Client: The target is a LuxR family transcriptional regulator from Rhodospirillales: MHQNAAVAASPSGPVAPPPPPRLTPRERQCLSLLGQGLLNKAIAHELGIARVTVDVHIASARRRLGARTREQALVKALRLDLIEVP

The starting nanobody, numbered sequentially rather than by an antibody scheme, is: DVQLVESGGGLVNPGGSLRLSCAASGRSFSDDIMGWFRQAPGKEREFVVAIDWDGRTNDAVSLEGRFTISRDNAKNTVYLQINSLRPEDTAVYYCASLGPIDDSDDDADDYEVYWGQGTLVTVSS

Backbone model:
């Protein structure tokens, strides 16, 4: 077993942790409106898009943040400075 | 256990067409919102198209209707038809399911969400 093939510059070996999450503009808009207290139907109305489109954007944000709920996604996004809630 | 498995990716010439499949297992998905996302190299995963339980579809406006979702509930499978392929469509395509949470009459606006592993579409330049 040869463990000394790795040379400085390369992070070879065990899988590196994933990079920090980045949210799309629509994902950020949906979470910001959630932080203002809007439910998904009201978010859809505010953005002029279908309710189901809000649903999928929030689900995508949940995946990206490792969140089990939309509220947990909101908290994580705020902690990571990915969104602002005015 | 719930599993979503995408297939049908591959190399295609510009202007071509491709049909992706997402086979779902572990339960019925007829009540789920099903969707497709994609992630191009170095970019964020982006929404492509979704279909709800009533068969109503919603797509990203920037895709100009080139992407059509359909579902076959008897096979627990959703499809993505991609037409007029362009090099910028090169991406890993992911299937997602948003399942309703139990039979509560309250709409909590949350879902059980599952993701597939992705299938690569490469459009030659």
């Amino acid at each position: 077993m040869h463990q000394n093939a790795a040379v400085a510059a390369s992070p070879s070996g065990p899988v590196a942790p994933p990079p920090p999450p980045r949210l799309t503009p629509r994902e950020r808009q949906c979470l910001s409106l959630l932080g203002q207290g809007l439910l998904n139907k009201a978010i859809a109305h505010e953005l002029g898009i279908a309710r189901v489109t809000v649903d999928v954007h929030i689900a995508s944000a949940r995946r990206r943040l490792g969140a089990r709920t939309r509220e947990q996604a909101l908290v994580k996004a705020l902690r990571l400075d990915l969104i602002e809630v005015p | 256990d719930v599993q979503l498995v995408e297939s049908g990716g591959g190399l295609v010439n510009p202007g071509g067409s491709l049909r992706l499949s997402c086979a779902a297992s572990g339960r019925s998905f007829s009540d789920d919102i099903m969707g497709w996302f994609r992630q191009a190299p170095g970019k964020e995963r982006e929404f492509v198209v979704a279909i709800d339980w009533d068969g109503r579809t919603n797509d990203a406006v920037s895709l100009e209707g080139r992407f059509t979702i359909s579902r076959d509930n008897a096979k627990n499978t959703v499809y993505l038809q991609i037409n007029s392929l362009r090099p910028e469509d090169t991406a890993v395509y992911y299937c997602a399911s948003l399942g309703p949470i139990d039979d509560s009459d309250d709409d909590a606006d949350d879902y059980e969400v599952y993701w597939g592993q992705g299938t690569l579409v490469t459009v030659s330049s």

Consultant: Every structure and binding effect here is computed, not measured.

Client: What does Y111S do in the nanobody's CDR3?

Consultant: Computed binding goes down sharply. Tyr111 lies against target Asp55 and hydrogen-bonds to it, while its backbone bonds to target Arg62. Serine probably cannot fill the ring's space, though the variant has no reliable placement to confirm this.

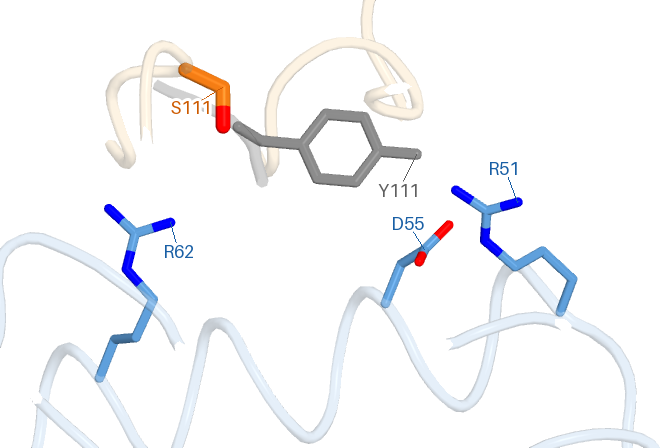
Y111S overlaid on the parent's pose, with the old side chain gray, the new one orange, and target Arg51, Asp55 and Arg62 blue. The close-ups each come from a single predicted structure, whose polar contacts are dashed; the text follows the consensus of the predictions, so the two can differ.

Client: And L98V, also in CDR3?

Consultant: It is predicted to bind far worse. Leu98 rests on target Asp55, Val56 and Ala59. No dependable pose emerges, but valine may be too short to reach that helix.

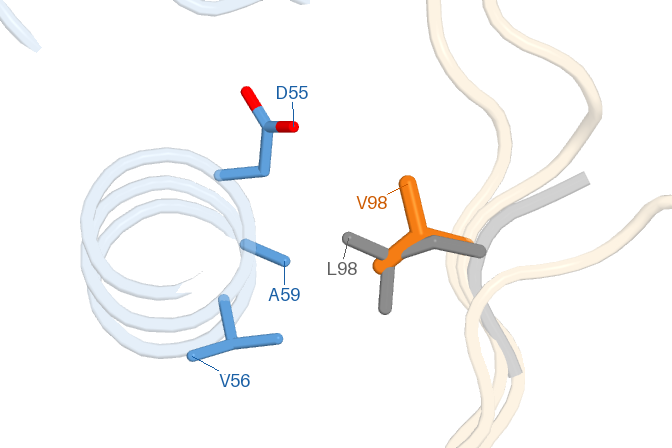
L98V on the parent's pose, beside target Asp55, Val56 and Ala59.

Client: What about L98M+D110E+Y111R?

Consultant: Computed binding drops steeply. Besides altering Leu98 and Tyr111, this replaces Asp110, which forms a salt bridge with target Arg62. The new contacts are uncertain, and no single swap can be blamed.

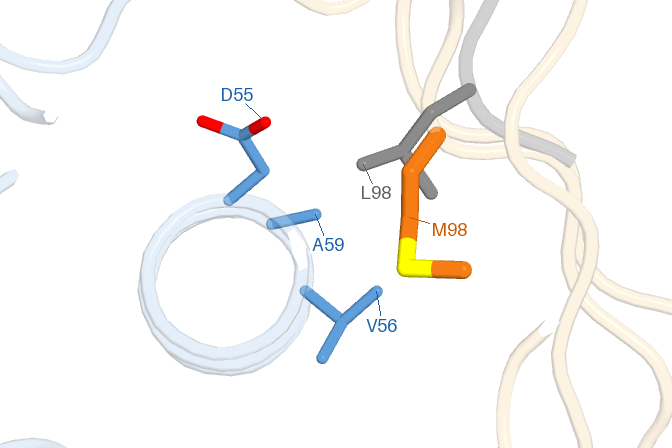
L98M on the parent's pose, near target Asp55, Val56 and Ala59.

Client: How does I33L in CDR1 fare?

Consultant: It is predicted to bind much worse. Ile33 sits against target Val52 and Asp55, while the variant cannot be placed reliably. Leucine is similarly sized and hydrophobic, so shape probably matters.

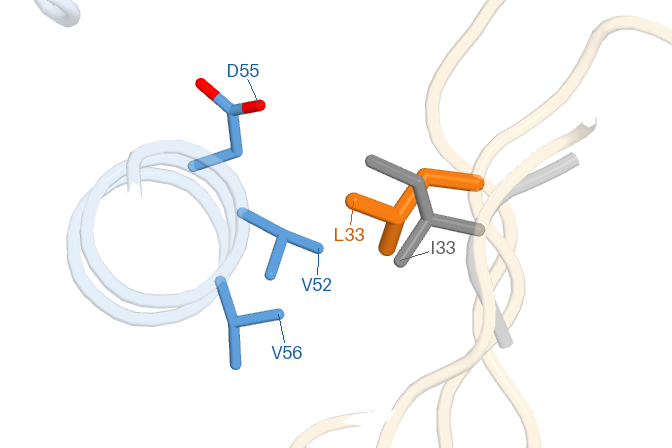
I33L with target Val52, Asp55 and Val56.

Client: And I33F+D109Y?

Consultant: Computed binding falls a long way, leaving the pose uncertain. Phenylalanine may crowd Ile33's spot, while tyrosine cannot reproduce the salt bridge from CDR3's Asp109 to target Arg51.

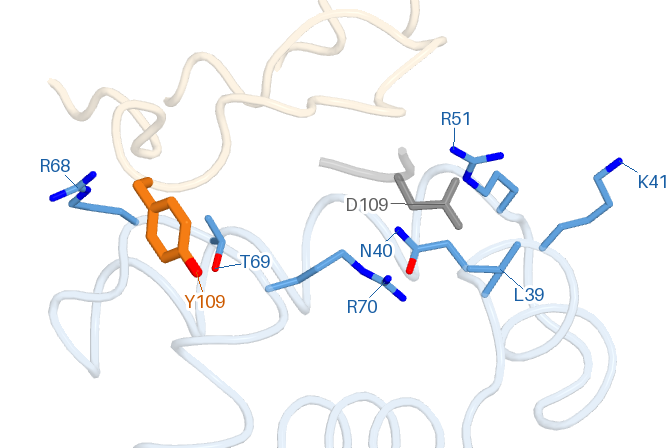
D109Y on the parent's pose, near target Asn40, Arg51 and Arg70.

Client: What about D109G alone?

Consultant: Predicted binding is about level, so the parent stays. Glycine gives up that bridge and the hydrogen bonds with target Asn40, and binder Asp110 loses its bridge to target Arg62. New backbone bonds from binder Asp107 to target Asn40 and Lys41 may compensate.

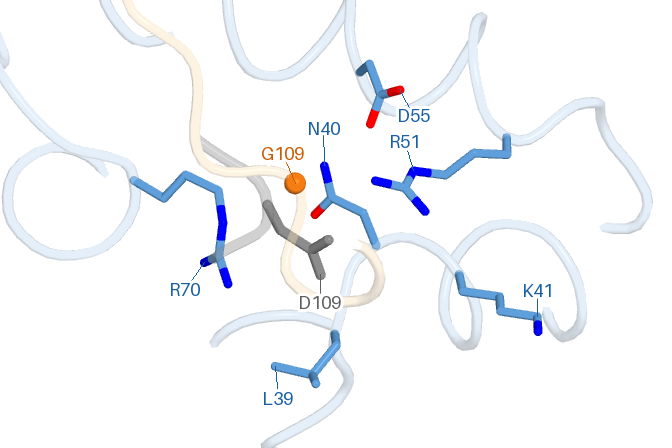
D109G with target Asn40, Lys41, Arg51 and Arg70.

Client: What comes of D52I+D109S+Y111H?

Consultant: This step is predicted to bind far worse. Asp52 in CDR2 only grazes target Val52, whereas Asp109 and Tyr111 make several polar contacts. Losing those could matter, but there is no trustworthy pose and the effects cannot be separated.

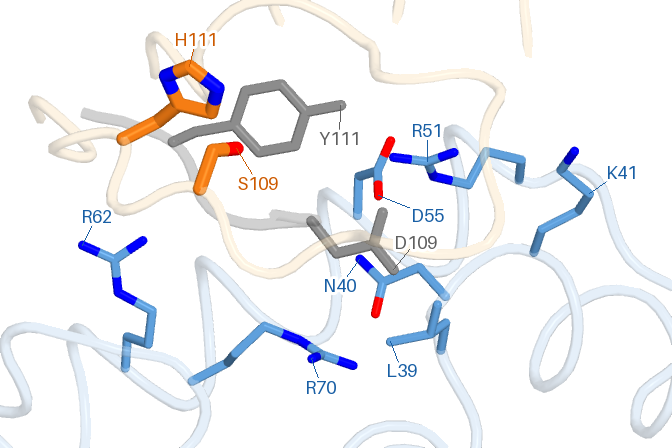
D109S+Y111H on the parent's pose, near target Asn40, Arg51, Asp55 and Arg62.

Client: And D52K?

Consultant: Computed binding goes down heavily, with no settled pose. Asp52's faint contact does not explain that, though lysine's positive charge might be unwelcome near target Arg51.

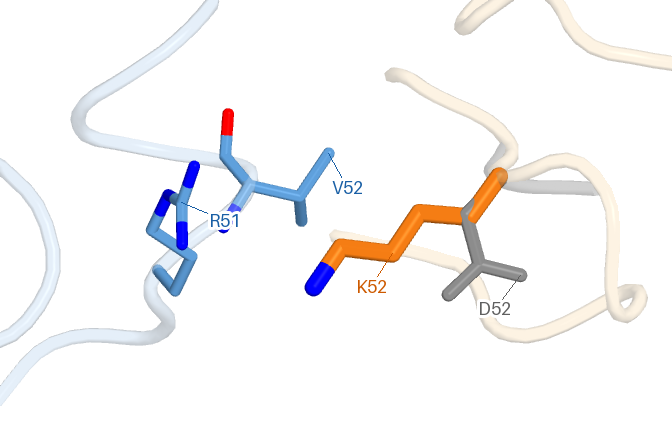
D52K on the parent's pose, beside target Arg51 and Val52.

Client: What does I33Y+L98R+D109A do?

Consultant: It is predicted to bind much worse, and its placement is unclear. Two hydrophobic contacts on the target helix receive a bulky ring and a charge, and Asp109's salt bridge is removed. Any of these could contribute.

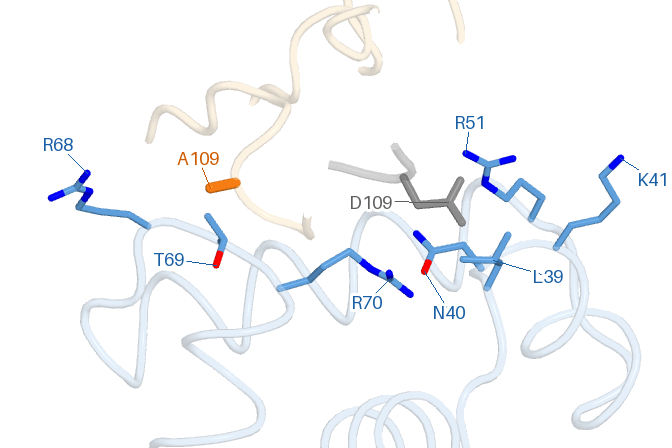
D109A on the parent's pose, near target Asn40, Arg51 and Arg70.

Client: How about N58S+A108N+D110E?

Consultant: Computed binding goes up, and this becomes the parent. In CDR2, Ser58 trades Asn58's contact with target Val52 for a hydrogen bond to target Thr53. In CDR3, Asn108's backbone bonds to target Arg51, where alanine had no steady contact. Glu110 stays against target Thr69 and Arg70 but lacks Asp110's salt bridge and hydrogen bond. The new bonds may outweigh the losses, though no swap is isolated.

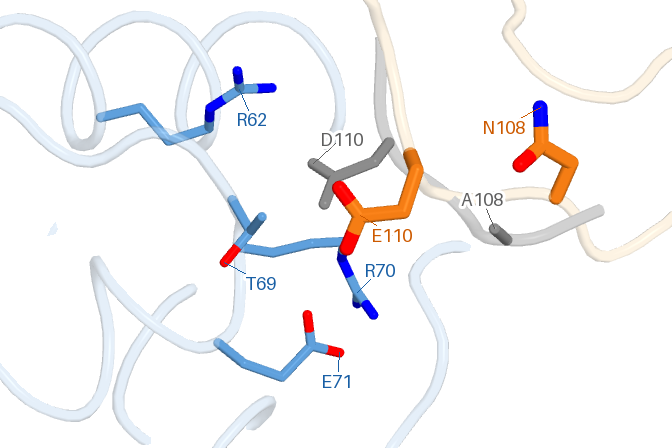
A108N+D110E with target Arg62, Thr69, Arg70 and Glu71.

Client: And S58G+D109Q?

Consultant: The pair is predicted to bind better and is carried forward. Gly58 loses the bond to target Thr53. Gln109 gives up salt bridges to target Arg51 and Arg70 and bonds to the latter through its backbone, while its neutrality may relieve repulsion from target Asp55. Elsewhere, binder Asp107 gains contacts with target Asn40 and Lys41, and binder Tyr111 loses its hydrogen bond to target Asp55. Either swap could be responsible.

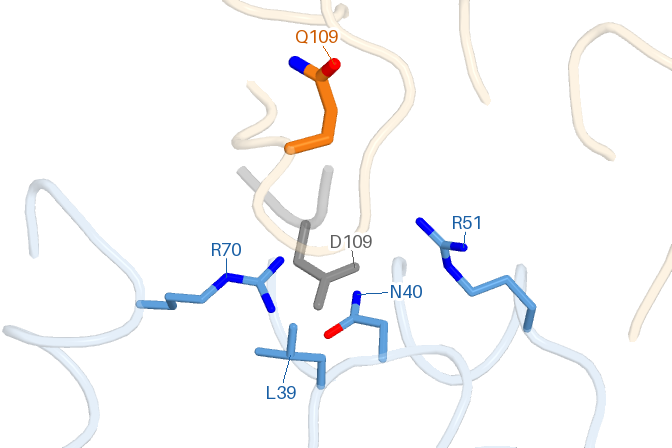
D109Q with target Leu39, Asn40, Arg51 and Arg70.

Client: What happens with E110F?

Consultant: Computed binding goes down. In this parent, Glu110 forms salt bridges with target Arg62 and Arg70 and bonds to the latter's backbone. Phenylalanine keeps only the packing, suggesting that the acid matters between these arginines.

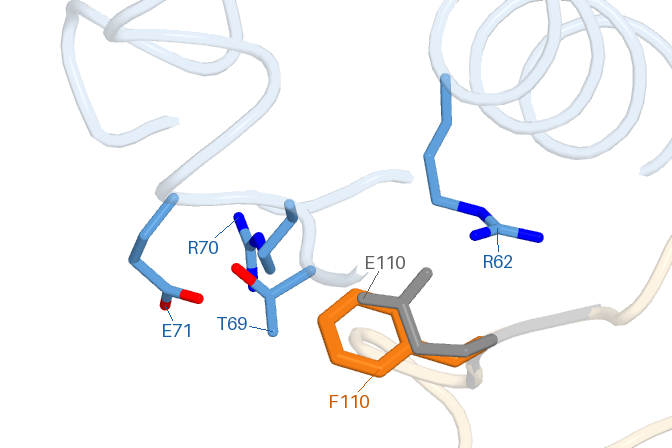
E110F with target Arg62, Thr69, Arg70 and Glu71.

Client: And E110D?

Consultant: Predicted binding hardly moves, and Glu110 stays. Aspartate retains both salt bridges and the hydrogen bond, so charge seems to count more than length.

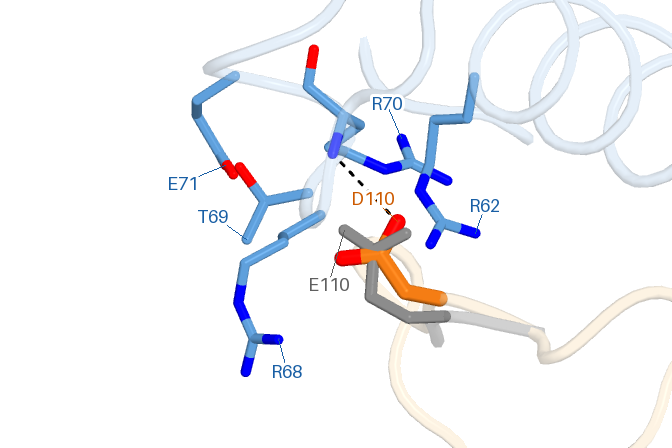
E110D with target Arg62, Thr69, Arg70 and Glu71.

Client: What about I33V+V113G?

Consultant: The variant is predicted to bind far worse. Val33 only brushes the helix that Ile33 rested on, and Gly113 in CDR3 loses Val113's contacts with target Ala59 and Arg63. The pose shifts, perhaps because two supports shrink together.

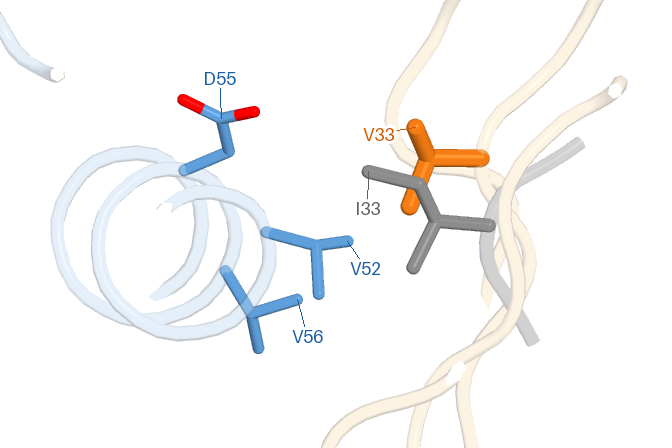
I33V with target Val52, Asp55 and Val56.

Client: How does D52E do?

Consultant: Down goes computed binding. Both this parent's Asp52 and the longer glutamate lie against target Val52, so the contacts do not explain the loss.

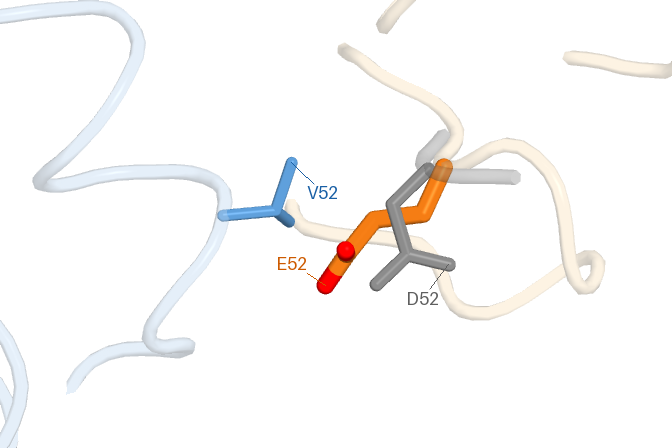
D52E with target Val52.

Client: And V113L?

Consultant: It is predicted to bind better and becomes the parent. Valine touched target Ala59 and Arg63; leucine keeps the arginine contact and adds a backbone hydrogen bond to it. The longer side chain may seat CDR3 better, since binder Asp107 and Glu110 also gain packing against target Lys41 and Arg62, respectively.

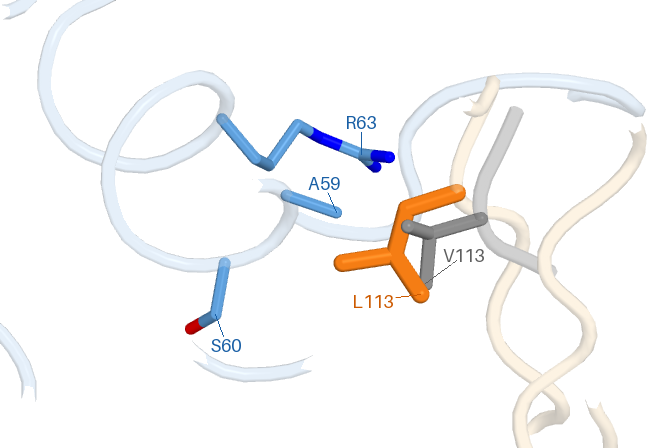
V113L with target Ala59, Ser60 and Arg63.

Client: What does I101V+E110D do?

Consultant: Computed binding is essentially unchanged, so the parent stays. CDR3's Ile101 only skims target Arg62, and valine makes no steady contact. Asp110 loses the salt bridge to that arginine, but binder Glu112 gains one, possibly compensating.

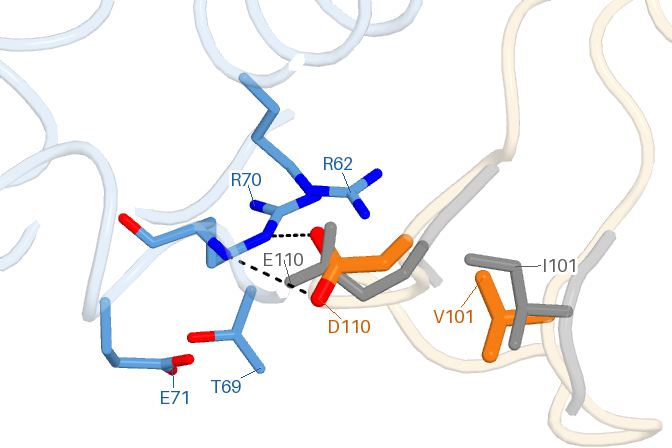
I101V+E110D with target Arg62, Thr69, Arg70 and Glu71.

Client: Which design comes out best overall?

Consultant: The one carrying N58G+A108N+D109Q+D110E+V113L, which has a confidently modelled interface and is predicted to bind far better than the start: DVQLVESGGGLVNPGGSLRLSCAASGRSFSDDIMGWFRQAPGKEREFVVAIDWDGRTGDAVSLEGRFTISRDNAKNTVYLQINSLRPEDTAVYYCASLGPIDDSDDDNQEYELYWGQGTLVTVSS

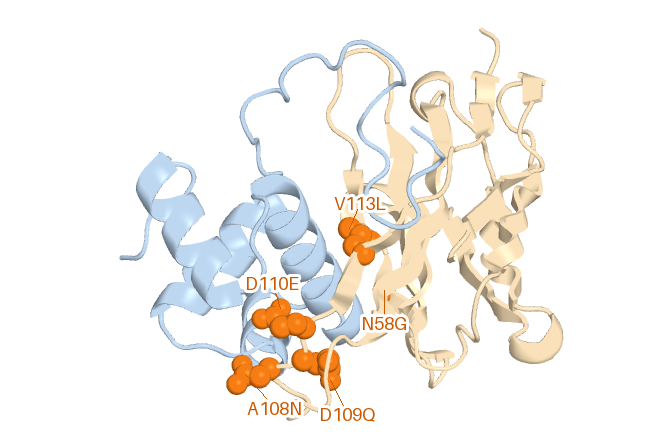
The final complex, with the target pale blue, the binder pale orange and side chains that differ from the start as orange spheres.

Client: What does this target want from a binder?

Consultant: The predictions favor well-fitted hydrophobic side chains along the target helix from Val52 to Arg63: binder Ile33, Leu98, Tyr111 and Leu113, alongside the unvaried framework residues Phe37 and Phe47. They also favor acids facing the target's arginines. Binder Glu110 pairs with Arg62 and Arg70, with aspartate serving about equally, while binder Asp107 meets Arg51 and binder Glu44 meets Arg22 and Arg64.

Binder position 109 needs no charge, and glutamine is favored there together with Gly58. Position 52 does better with aspartate than with lysine or glutamate. The predictions argue against phenylalanine at 110, serine at 111, and even swaps as mild as I33L or L98V.